Interviewer: How does a binder grip a loop that mixes greasy aromatic rings, glycines with only backbone to offer, and charged side chains? That is the problem at this site on a death-on-curing family toxin, from a type II toxin-antitoxin system of an unclassified Carboxydocella. The binder is a nanobody, numbered sequentially rather than by an antibody scheme.

The target, possibly one domain of the protein: MKVLNIEQLLFLHFSIIEATGGSHGLRDLGLLKAAVARPWAGFGEVEFYPEIYDKAAVLTHSIINNHPFIDGNKRTGIAVGVLTLKINNINFKVDQEEMVRFVMQIAQGQVDWPQIAKWFRRHSCISRS

The starting nanobody: EVQLQASGGGFVQPGGSLRLSCAASGATSSIVITGWFRQAPGKEREFVSAIFNDPGTYHYYADSVKGRFTISRDNSKNTVYLQMNSLRAEDTATYYCAWSKSPYYGSRTLYWGQGTQVTVSS

Co-folded model of the target and the binder:
Amino acid sequence: MKVLNIEQLLFLHFSIIEATGGSHGLRDLGLLKAAVARPWAGFGEVEFYPEIYDKAAVLTHSIINNHPFIDGNKRTGIAVGVLTLKINNINFKVDQEEMVRFVMQIAQGQVDWPQIAKWFRRHSCISRS
Amino acid sequence: EVQLQASGGGFVQPGGSLRLSCAASGATSSIVITGWFRQAPGKEREFVSAIFNDPGTYHYYADSVKGRFTISRDNSKNTVYLQMNSLRAEDTATYYCAWSKSPYYGSRTLYWGQGTQVTVSS
Repeated sequence: MKVLNIEQLLFLHFSIIEATGGSHGLRDLGLLKAAVARPWAGFGEVEFYPEIYDKAAVLTHSIINNHPFIDGNKRTGIAVGVLTLKINNINFKVDQEEMVRFVMQIAQGQVDWPQIAKWFRRHSCISRS
Repeated sequence: EVQLQASGGGFVQPGGSLRLSCAASGATSSIVITGWFRQAPGKEREFVSAIFNDPGTYHYYADSVKGRFTISRDNSKNTVYLQMNSLRAEDTATYYCAWSKSPYYGSRTLYWGQGTQVTVSS
């Protein structure tokens, strides 16, 4: 099971700003580190986010809501979740209009990480290649 | 060194409420996560809830308590609370608070307080 590390996430953010515009920069390194660590969180032997859909969801949720970047937090947050699924051989696809609406709901605090995990699972299929 | 003091247990009727407290003293800056486990007679100790000490304020609940229990923290008192509502007979157990230096699962070191008894019965 693979999840993006902090260097990969920084590169993803840079690439998104370059391709789609906005301001570069990291607003809060501590919040970025916490977001990257969250998928692996637990207490003793209790794993809080055991499934890849859960890990992708909390990573997306943390980036969008905690705003570790100056700009591009929504774009980066959904991208890191989808890419985390992709590197684990899971293809996620939704229509663009639905994606924008759902991401806005996350940003507005209307959608929590379990709903994101369910949405990822609902719109995903496992790649056999 | 950190010391944990759990309190607030007692006897309550089904549907009732209790609030547990886990007060920390000593070198409390070492605390990254505080949480609760419970153990009913004849059963394995099971996770109940945990809360992070840091910004982000992440918290977690076992499925069996979601919607009924609320974990919270008062940083000024170095105390974590577990508000238990809509209590059921299956919530009867000794409740233990514990803390960890690490945010990651699989850390072998949890540091435990003494238990407080919760009894839910007619």

Designer: All the structures and binding outcomes here are computed, and none is measured. The site is the target's loop from Trp40 to Tyr49, plus nearby helical residues such as Leu31, Ala34 and Arg38. At the start, binder residues Ile33, Phe37, Phe47, Ala50, Ala98, Ser100 and Leu110 surround target Phe43, while CDR3 hydrogen-bonds to the loop's backbone.

Interviewer: Each mutation is in the binder, and each round is compared with the working design, the best so far. What does p.Gly35Trp do in CDR1?

Designer: Predicted affinity falls sharply. Gly35 only grazes target Phe43, and with tryptophan there the complex has no reliable model. The large indole probably takes space that Phe43 needs. Glycine stays.

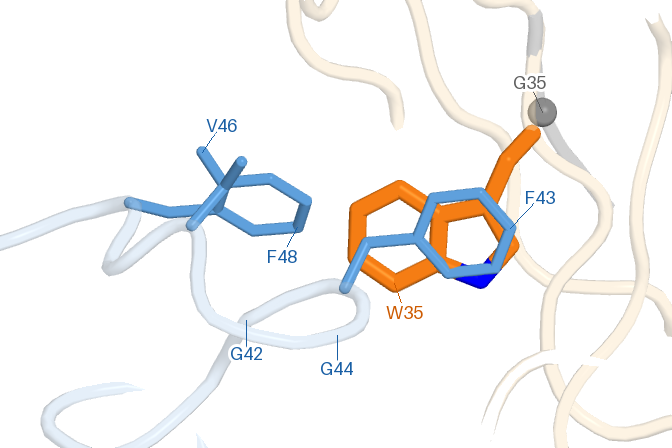
Close-up of p.Gly35Trp laid onto the earlier pose near target Phe43, with the old side chain gray, the new one orange and target residues blue. Each close-up shows one of several predicted models, with close polar atoms joined by dashes; the text goes by what most predictions agree on, which may be fewer bonds.

Interviewer: What about p.Phe52Met + p.Asn53Ile in CDR2?

Designer: The modelled interface improves, and this becomes the working design. Phe52 lay against target Ala41 and Phe48, yet neither new residue holds a steady contact. The pose shifts: binder Arg108 now hydrogen-bonds to the Trp40 backbone and rests against Gly42, Tyr104 trades Trp40 for Ala41, and Tyr58 loses its hydrogen bonds to Ser62 and Asn66. The benefit may come from this reseating, but neither mutation can be credited alone.

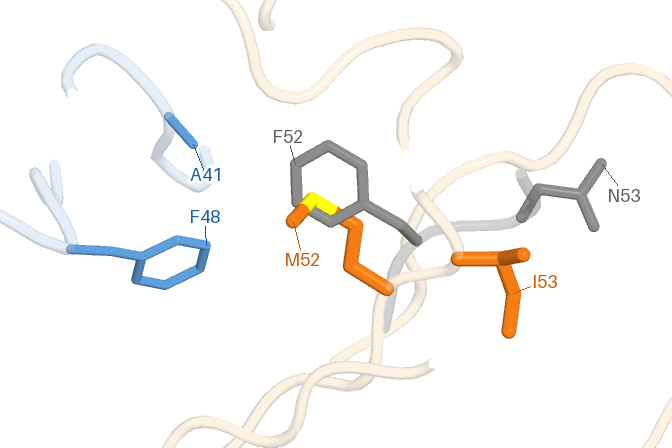
Close-up of p.Phe52Met + p.Asn53Ile with target Ala41 and Phe48.

Interviewer: And p.Tyr58His, in the same loop?

Designer: It ranks higher and is carried forward. Histidine leans on target Arg38 as tyrosine did, and binder Pro55 gains contact with Ala34. With the tyrosine's hydrogen bonds already gone, a smaller polar ring may let CDR2 settle closer to the helix.

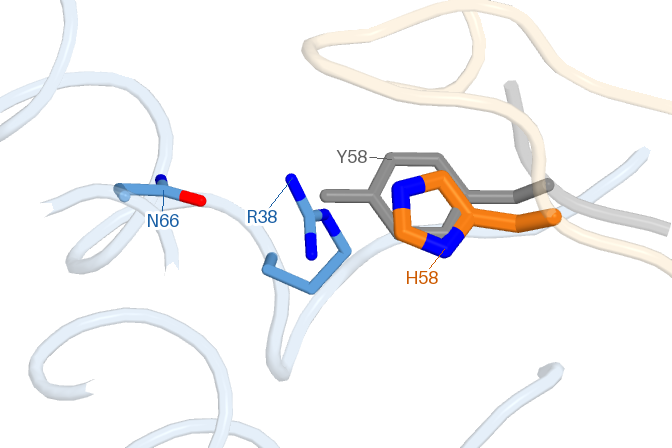
Close-up of p.Tyr58His with target Arg38 and Asn66.

Interviewer: How does p.Leu110Ala fare in CDR3?

Designer: Predicted affinity is essentially unchanged, so leucine stays. Leu110 covers target Phe43 and Gly44, whereas alanine just brushes Phe43. Binder Ile33 and Ala50 lose Phe48, but Tyr105 gains contact with Glu47 and a backbone hydrogen bond to Trp40, which may compensate.

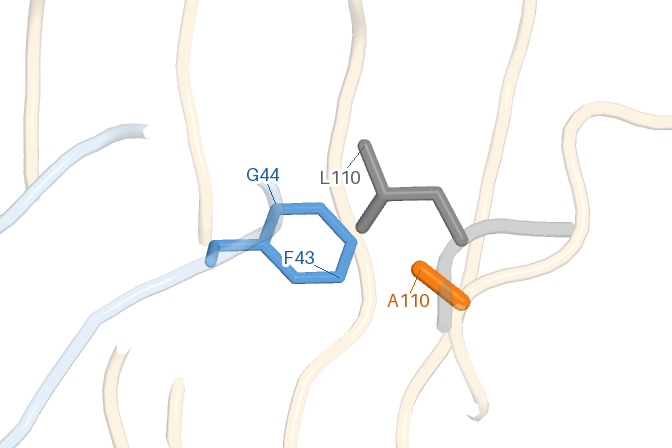
Close-up of p.Leu110Ala with target Phe43 and Gly44.

Interviewer: And p.Leu110Tyr?

Designer: That is expected to hurt badly. Tyrosine still meets target Phe43 and even hydrogen-bonds to the Gly44 backbone, but binder Ser100 loses Phe43 and His58 loses Arg38. The bulky ring seems to disturb the wider fit, and a new hydrogen bond does not make up for it.

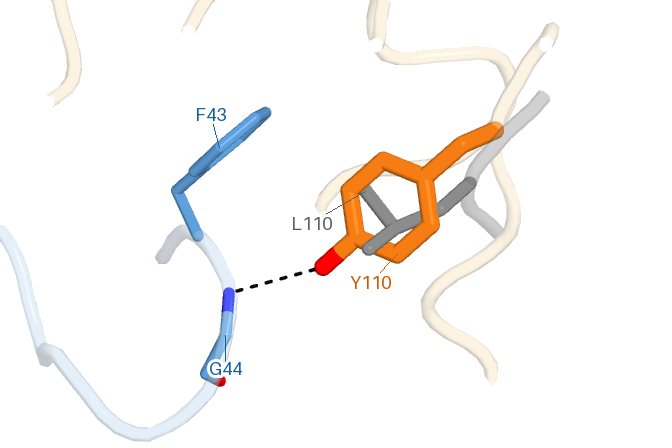
Close-up of p.Leu110Tyr with target Phe43 and Gly44, the old binder laid onto the new pose.

Interviewer: What comes of p.Thr34Ile + p.Leu110Ile, in CDR1 and CDR3?

Designer: The pair ranks about level and is not kept. Position 34 skims target Phe43 with either residue. Ile110 retains Phe43 but not Gly44, and binder Ala50 loses Phe48. Both swaps are modest in size, which may be why they are tolerated together.

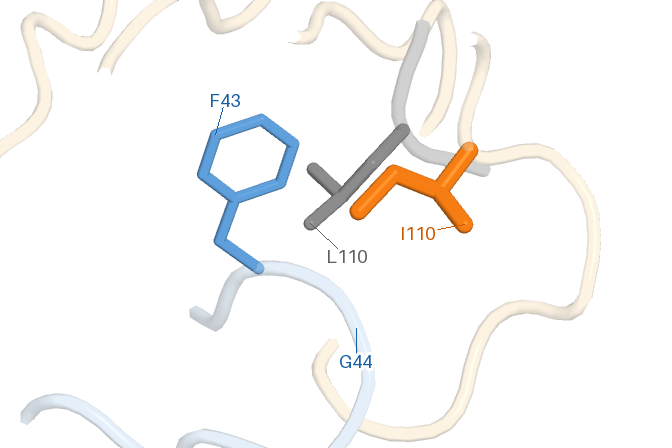
Close-up of p.Leu110Ile with target Phe43 and Gly44.

Interviewer: Next is p.Ala50Phe + p.Ser100Tyr, in CDR2 and CDR3.

Designer: The modelled interface deteriorates severely. Ala50 sits against target Phe43 and Phe48, and Ser100 against Phe43; with both enlarged, no dependable binding arrangement emerges. The added rings plausibly fill the hollow that receives Phe43, though their separate effects are unknown.

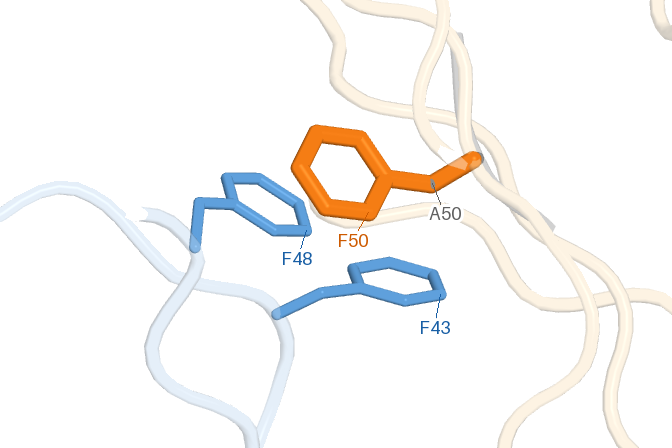
Close-up of p.Ala50Phe laid onto the earlier pose, with target Phe43 and Phe48.

Interviewer: What does p.Ser100Trp do by itself?

Designer: Predicted affinity decreases steeply. Tryptophan touches target Phe43 as serine did, but binder Ala50 loses Phe48, Tyr104 loses Ala41 and Arg108 loses Gly42. I infer that a large ring here wedges the loop away from its other partners.

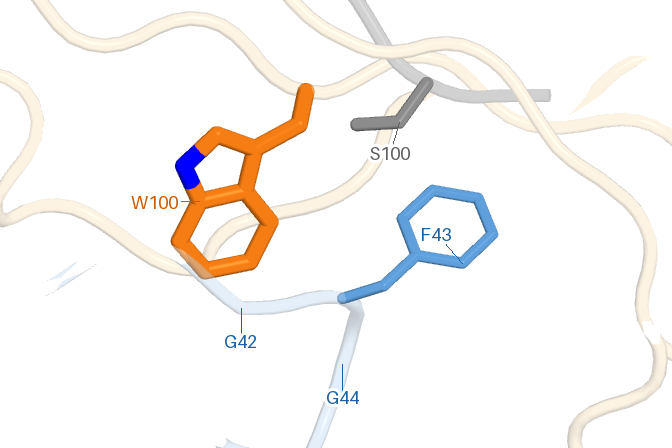
Close-up of p.Ser100Trp with target Gly42, Phe43 and Gly44.

Interviewer: And p.Ala50Leu + p.Arg108Asn, again in CDR2 and CDR3?

Designer: This ranks far lower, and its placement on the target is uncertain. In the working design, Arg108 hydrogen-bonds to the backbone of target Trp40 and Gly44, lies along Gly42 and Gly44, and forms a salt bridge with Glu47. Asparagine lacks both the reach and the charge for that. Leucine could also crowd Phe43 and Phe48 where alanine fits, so either mutation might be responsible.

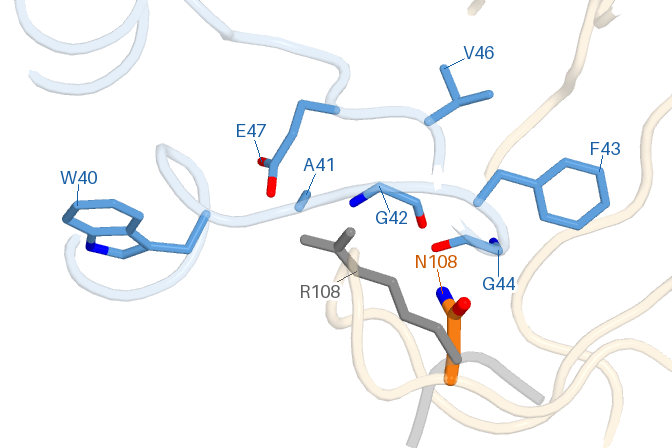
Close-up of p.Arg108Asn laid onto the earlier pose, with target Trp40, Gly42, Gly44 and Glu47.

Interviewer: How about p.Thr34Met in CDR1?

Designer: It is expected to hurt. Methionine, like threonine, hardly reaches target Phe43, while binder Pro55 loses Leu31 and His58 loses Arg38. Local contacts do not explain those distant losses. Threonine and the tolerated isoleucine both branch next to the backbone, so that shape may help support the binder's own fold.

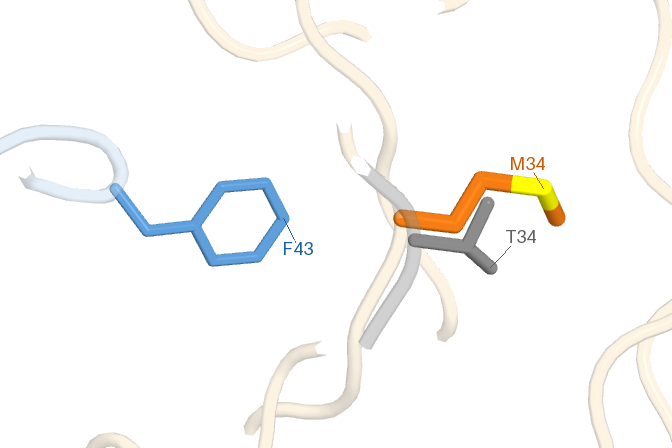
Close-up of p.Thr34Met with target Phe43.

Interviewer: What happens with p.Tyr104Thr + p.Leu110Ala in CDR3?

Designer: Predicted affinity holds roughly steady, and the working design stands. Tyr104 rests on target Ala37 and Ala41, whereas threonine only grazes Trp40, Ala41 and Gly42. Ala110 contacts Phe43. Binder Arg108 loses its hold on Trp40 and Gly42, but Tyr105 and Gly106 gain backbone hydrogen bonds to Trp40 and Gly44. Since p.Leu110Ala alone is neutral too, the ring at 104 looks dispensable.

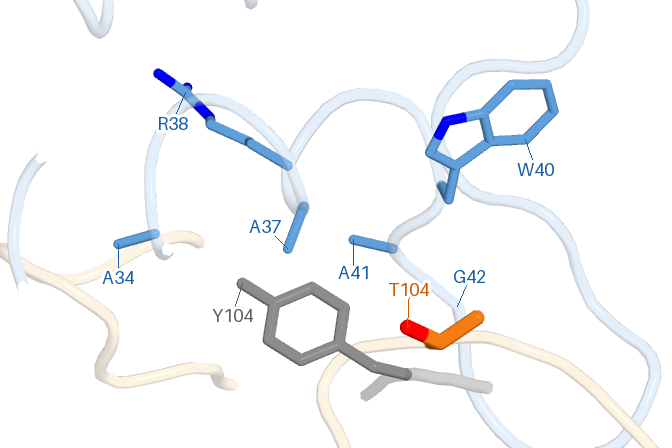
Close-up of p.Tyr104Thr with target Ala37, Trp40, Ala41 and Gly42.

Interviewer: Back in CDR1, what of p.Gly35Asp?

Designer: There is a large fall in predicted affinity, and no trustworthy model of the complex. Where glycine left room beside target Phe43, aspartate would add both bulk and a charge that is costly to bury against a nonpolar ring.

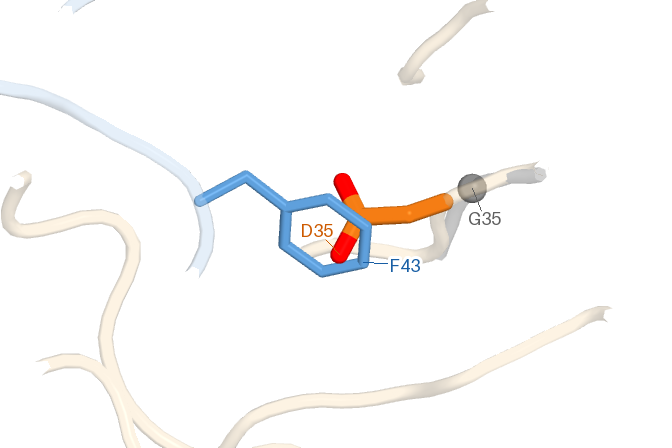
Close-up of p.Gly35Asp laid onto the earlier pose, with target Phe43.

Interviewer: And p.Gly35Val?

Designer: It too ranks far lower. Valine makes fuller contact with target Phe43 than glycine does, and binder Tyr105 gains Trp40, Glu45 and Glu47. But Ser100 loses Phe43, Tyr104 loses Ala41, and Arg108 loses its hydrogen bond to Trp40. With aromatic, charged and aliphatic replacements all faring poorly, the likeliest common cause is lack of room.

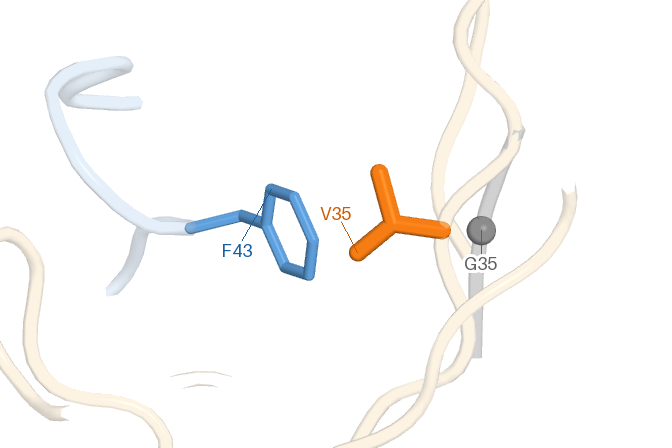
Close-up of p.Gly35Val with target Phe43, the old binder laid onto the new pose.

Interviewer: What does p.Ile33Val do nearby?

Designer: The ranking scarcely moves, and isoleucine stays. Ile33 spans target Phe43 and Phe48, while the shorter valine reaches only Phe43. Binder Phe47 also loses Phe48, which suggests that some contact with that ring can be spared.

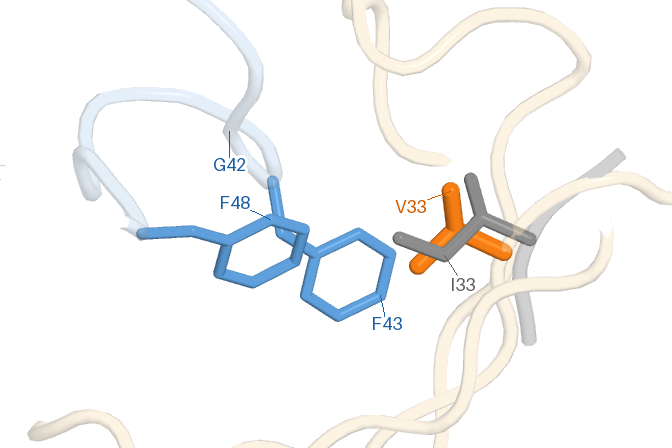
Close-up of p.Ile33Val with target Phe43 and Phe48.

Interviewer: And p.Gly35Trp + p.Pro103Thr, in CDR1 and CDR3?

Designer: The modelled interface deteriorates drastically, leaving no credible docked arrangement. Pro103 ordinarily lies against target Ala41 and makes a backbone hydrogen bond with Gly42. Trp35, beside Phe43, does comparable damage alone, so this says little about threonine at 103.

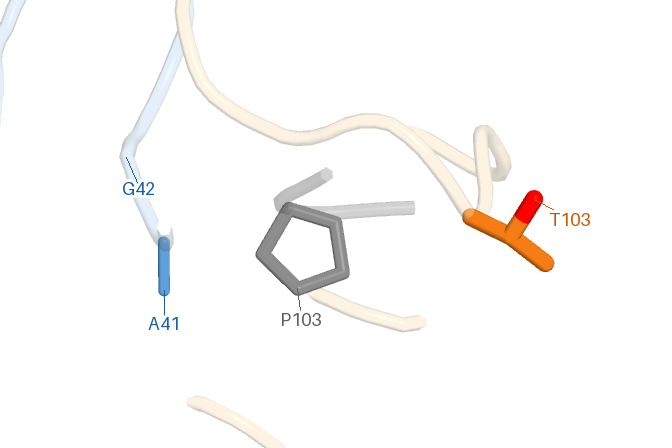
Close-up of p.Pro103Thr laid onto the earlier pose, with target Ala41 and Gly42.

Interviewer: How does p.Met52Phe + p.Tyr104Gly compare?

Designer: Predicted affinity decreases, so neither is kept. Met52 has no steady contact, and the restored phenylalanine only skims target Ala41 and Phe48. Gly104 gives up Ala37 and Ala41 for a faint touch on Trp40, and binder Arg108 lets go of Gly44. Glycine may loosen CDR3 in a way threonine does not, or phenylalanine may undo the earlier gain.

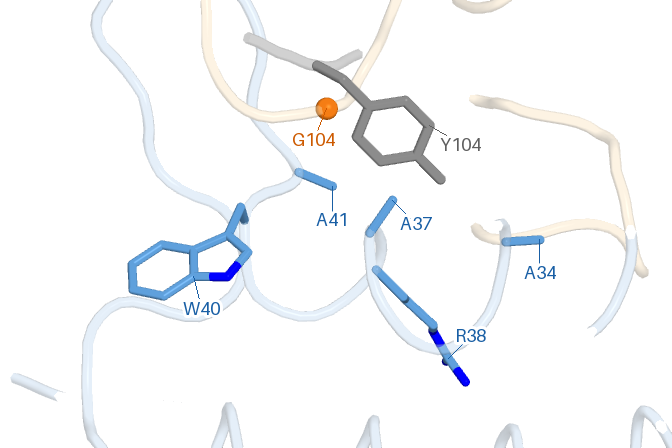
Close-up of p.Tyr104Gly with target Ala37, Trp40 and Ala41.

Interviewer: What about p.Pro55Val in CDR2?

Designer: Predicted affinity rises, and this becomes the working design. Proline touched target Leu31 and Ala34; valine keeps only Leu31, but binder Met52 now lies against Arg38. Removing proline's backbone constraint may let CDR2 adjust while still presenting a nonpolar side chain to the leucine.

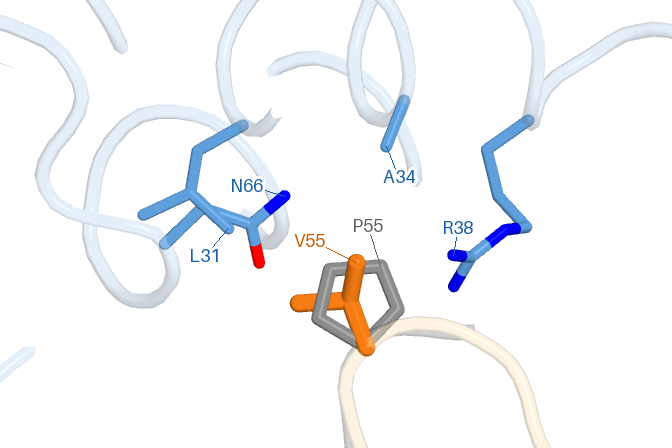
Close-up of p.Pro55Val with target Leu31, Ala34 and Arg38.

Interviewer: And p.Asp54Asn, next door?

Designer: The variant ranks lower, so aspartate stays. Asp54 forms a salt bridge and a backbone hydrogen bond with target Arg38, while asparagine merely brushes Ala34. Binder Met52 and His58 lose Arg38 as well, despite gains at Ala34 and Trp40 elsewhere. The two side chains are close in size, so the negative charge is probably what organizes CDR2 around the arginine.

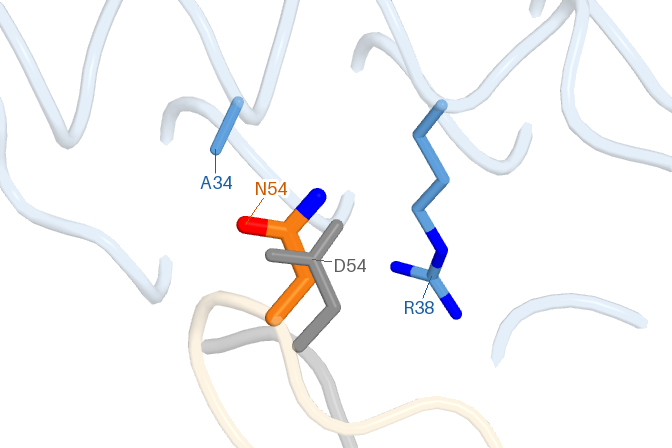
Close-up of p.Asp54Asn with target Ala34 and Arg38.

Interviewer: Which design comes out best overall?

Designer: The one carrying p.Phe52Met + p.Asn53Ile + p.Pro55Val + p.Tyr58His, all in CDR2. It ranks far higher than the start, and its interface is modelled with confidence.

Its sequence: EVQLQASGGGFVQPGGSLRLSCAASGATSSIVITGWFRQAPGKEREFVSAIMIDVGTHHYYADSVKGRFTISRDNSKNTVYLQMNSLRAEDTATYYCAWSKSPYYGSRTLYWGQGTQVTVSS

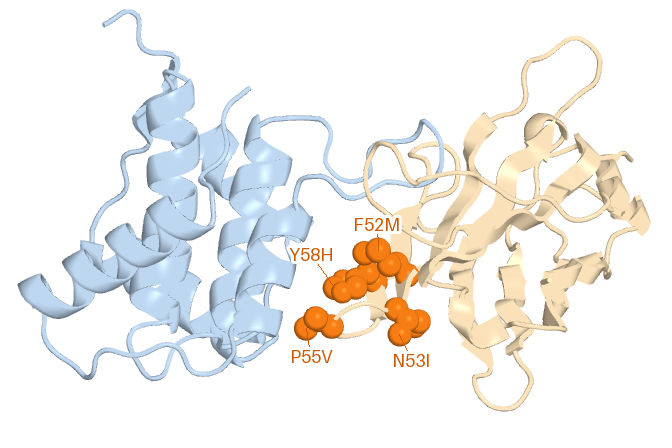
The whole final complex, with the target pale blue, the binder pale orange and the side chains that differ from the start as orange spheres.

Interviewer: So what does this target want from a binder?

Designer: The predictions favor an open, largely nonpolar pocket for target Phe43, lined by binder Ile33, Phe37, Phe47 and Leu110, with Gly35, Ala50 and Ser100 kept small. The evidence is clearest at 35 and 100, since Ala50 changes only in pairs. Positions 33 and 110 tolerate similar or smaller aliphatic residues.

Along the target's loop, they favor backbone hydrogen bonds, from binder Pro103 to Gly42 and from the long Arg108 side chain to Trp40 and Gly44, though neither position is tested alone. Binder Tyr60 meets Phe48 and hydrogen-bonds to Tyr49.

At the helix, they favor a negative Asp54 for target Arg38, flanked by flexible Met52 and a compact His58 that hydrogen-bonds to it, with nonpolar Val55 against Leu31.

They argue against neutralizing Asp54, placing methionine at 34, adding large rings at 100 or 110, and putting bulk or charge at 35, even when the new side chain makes a contact of its own.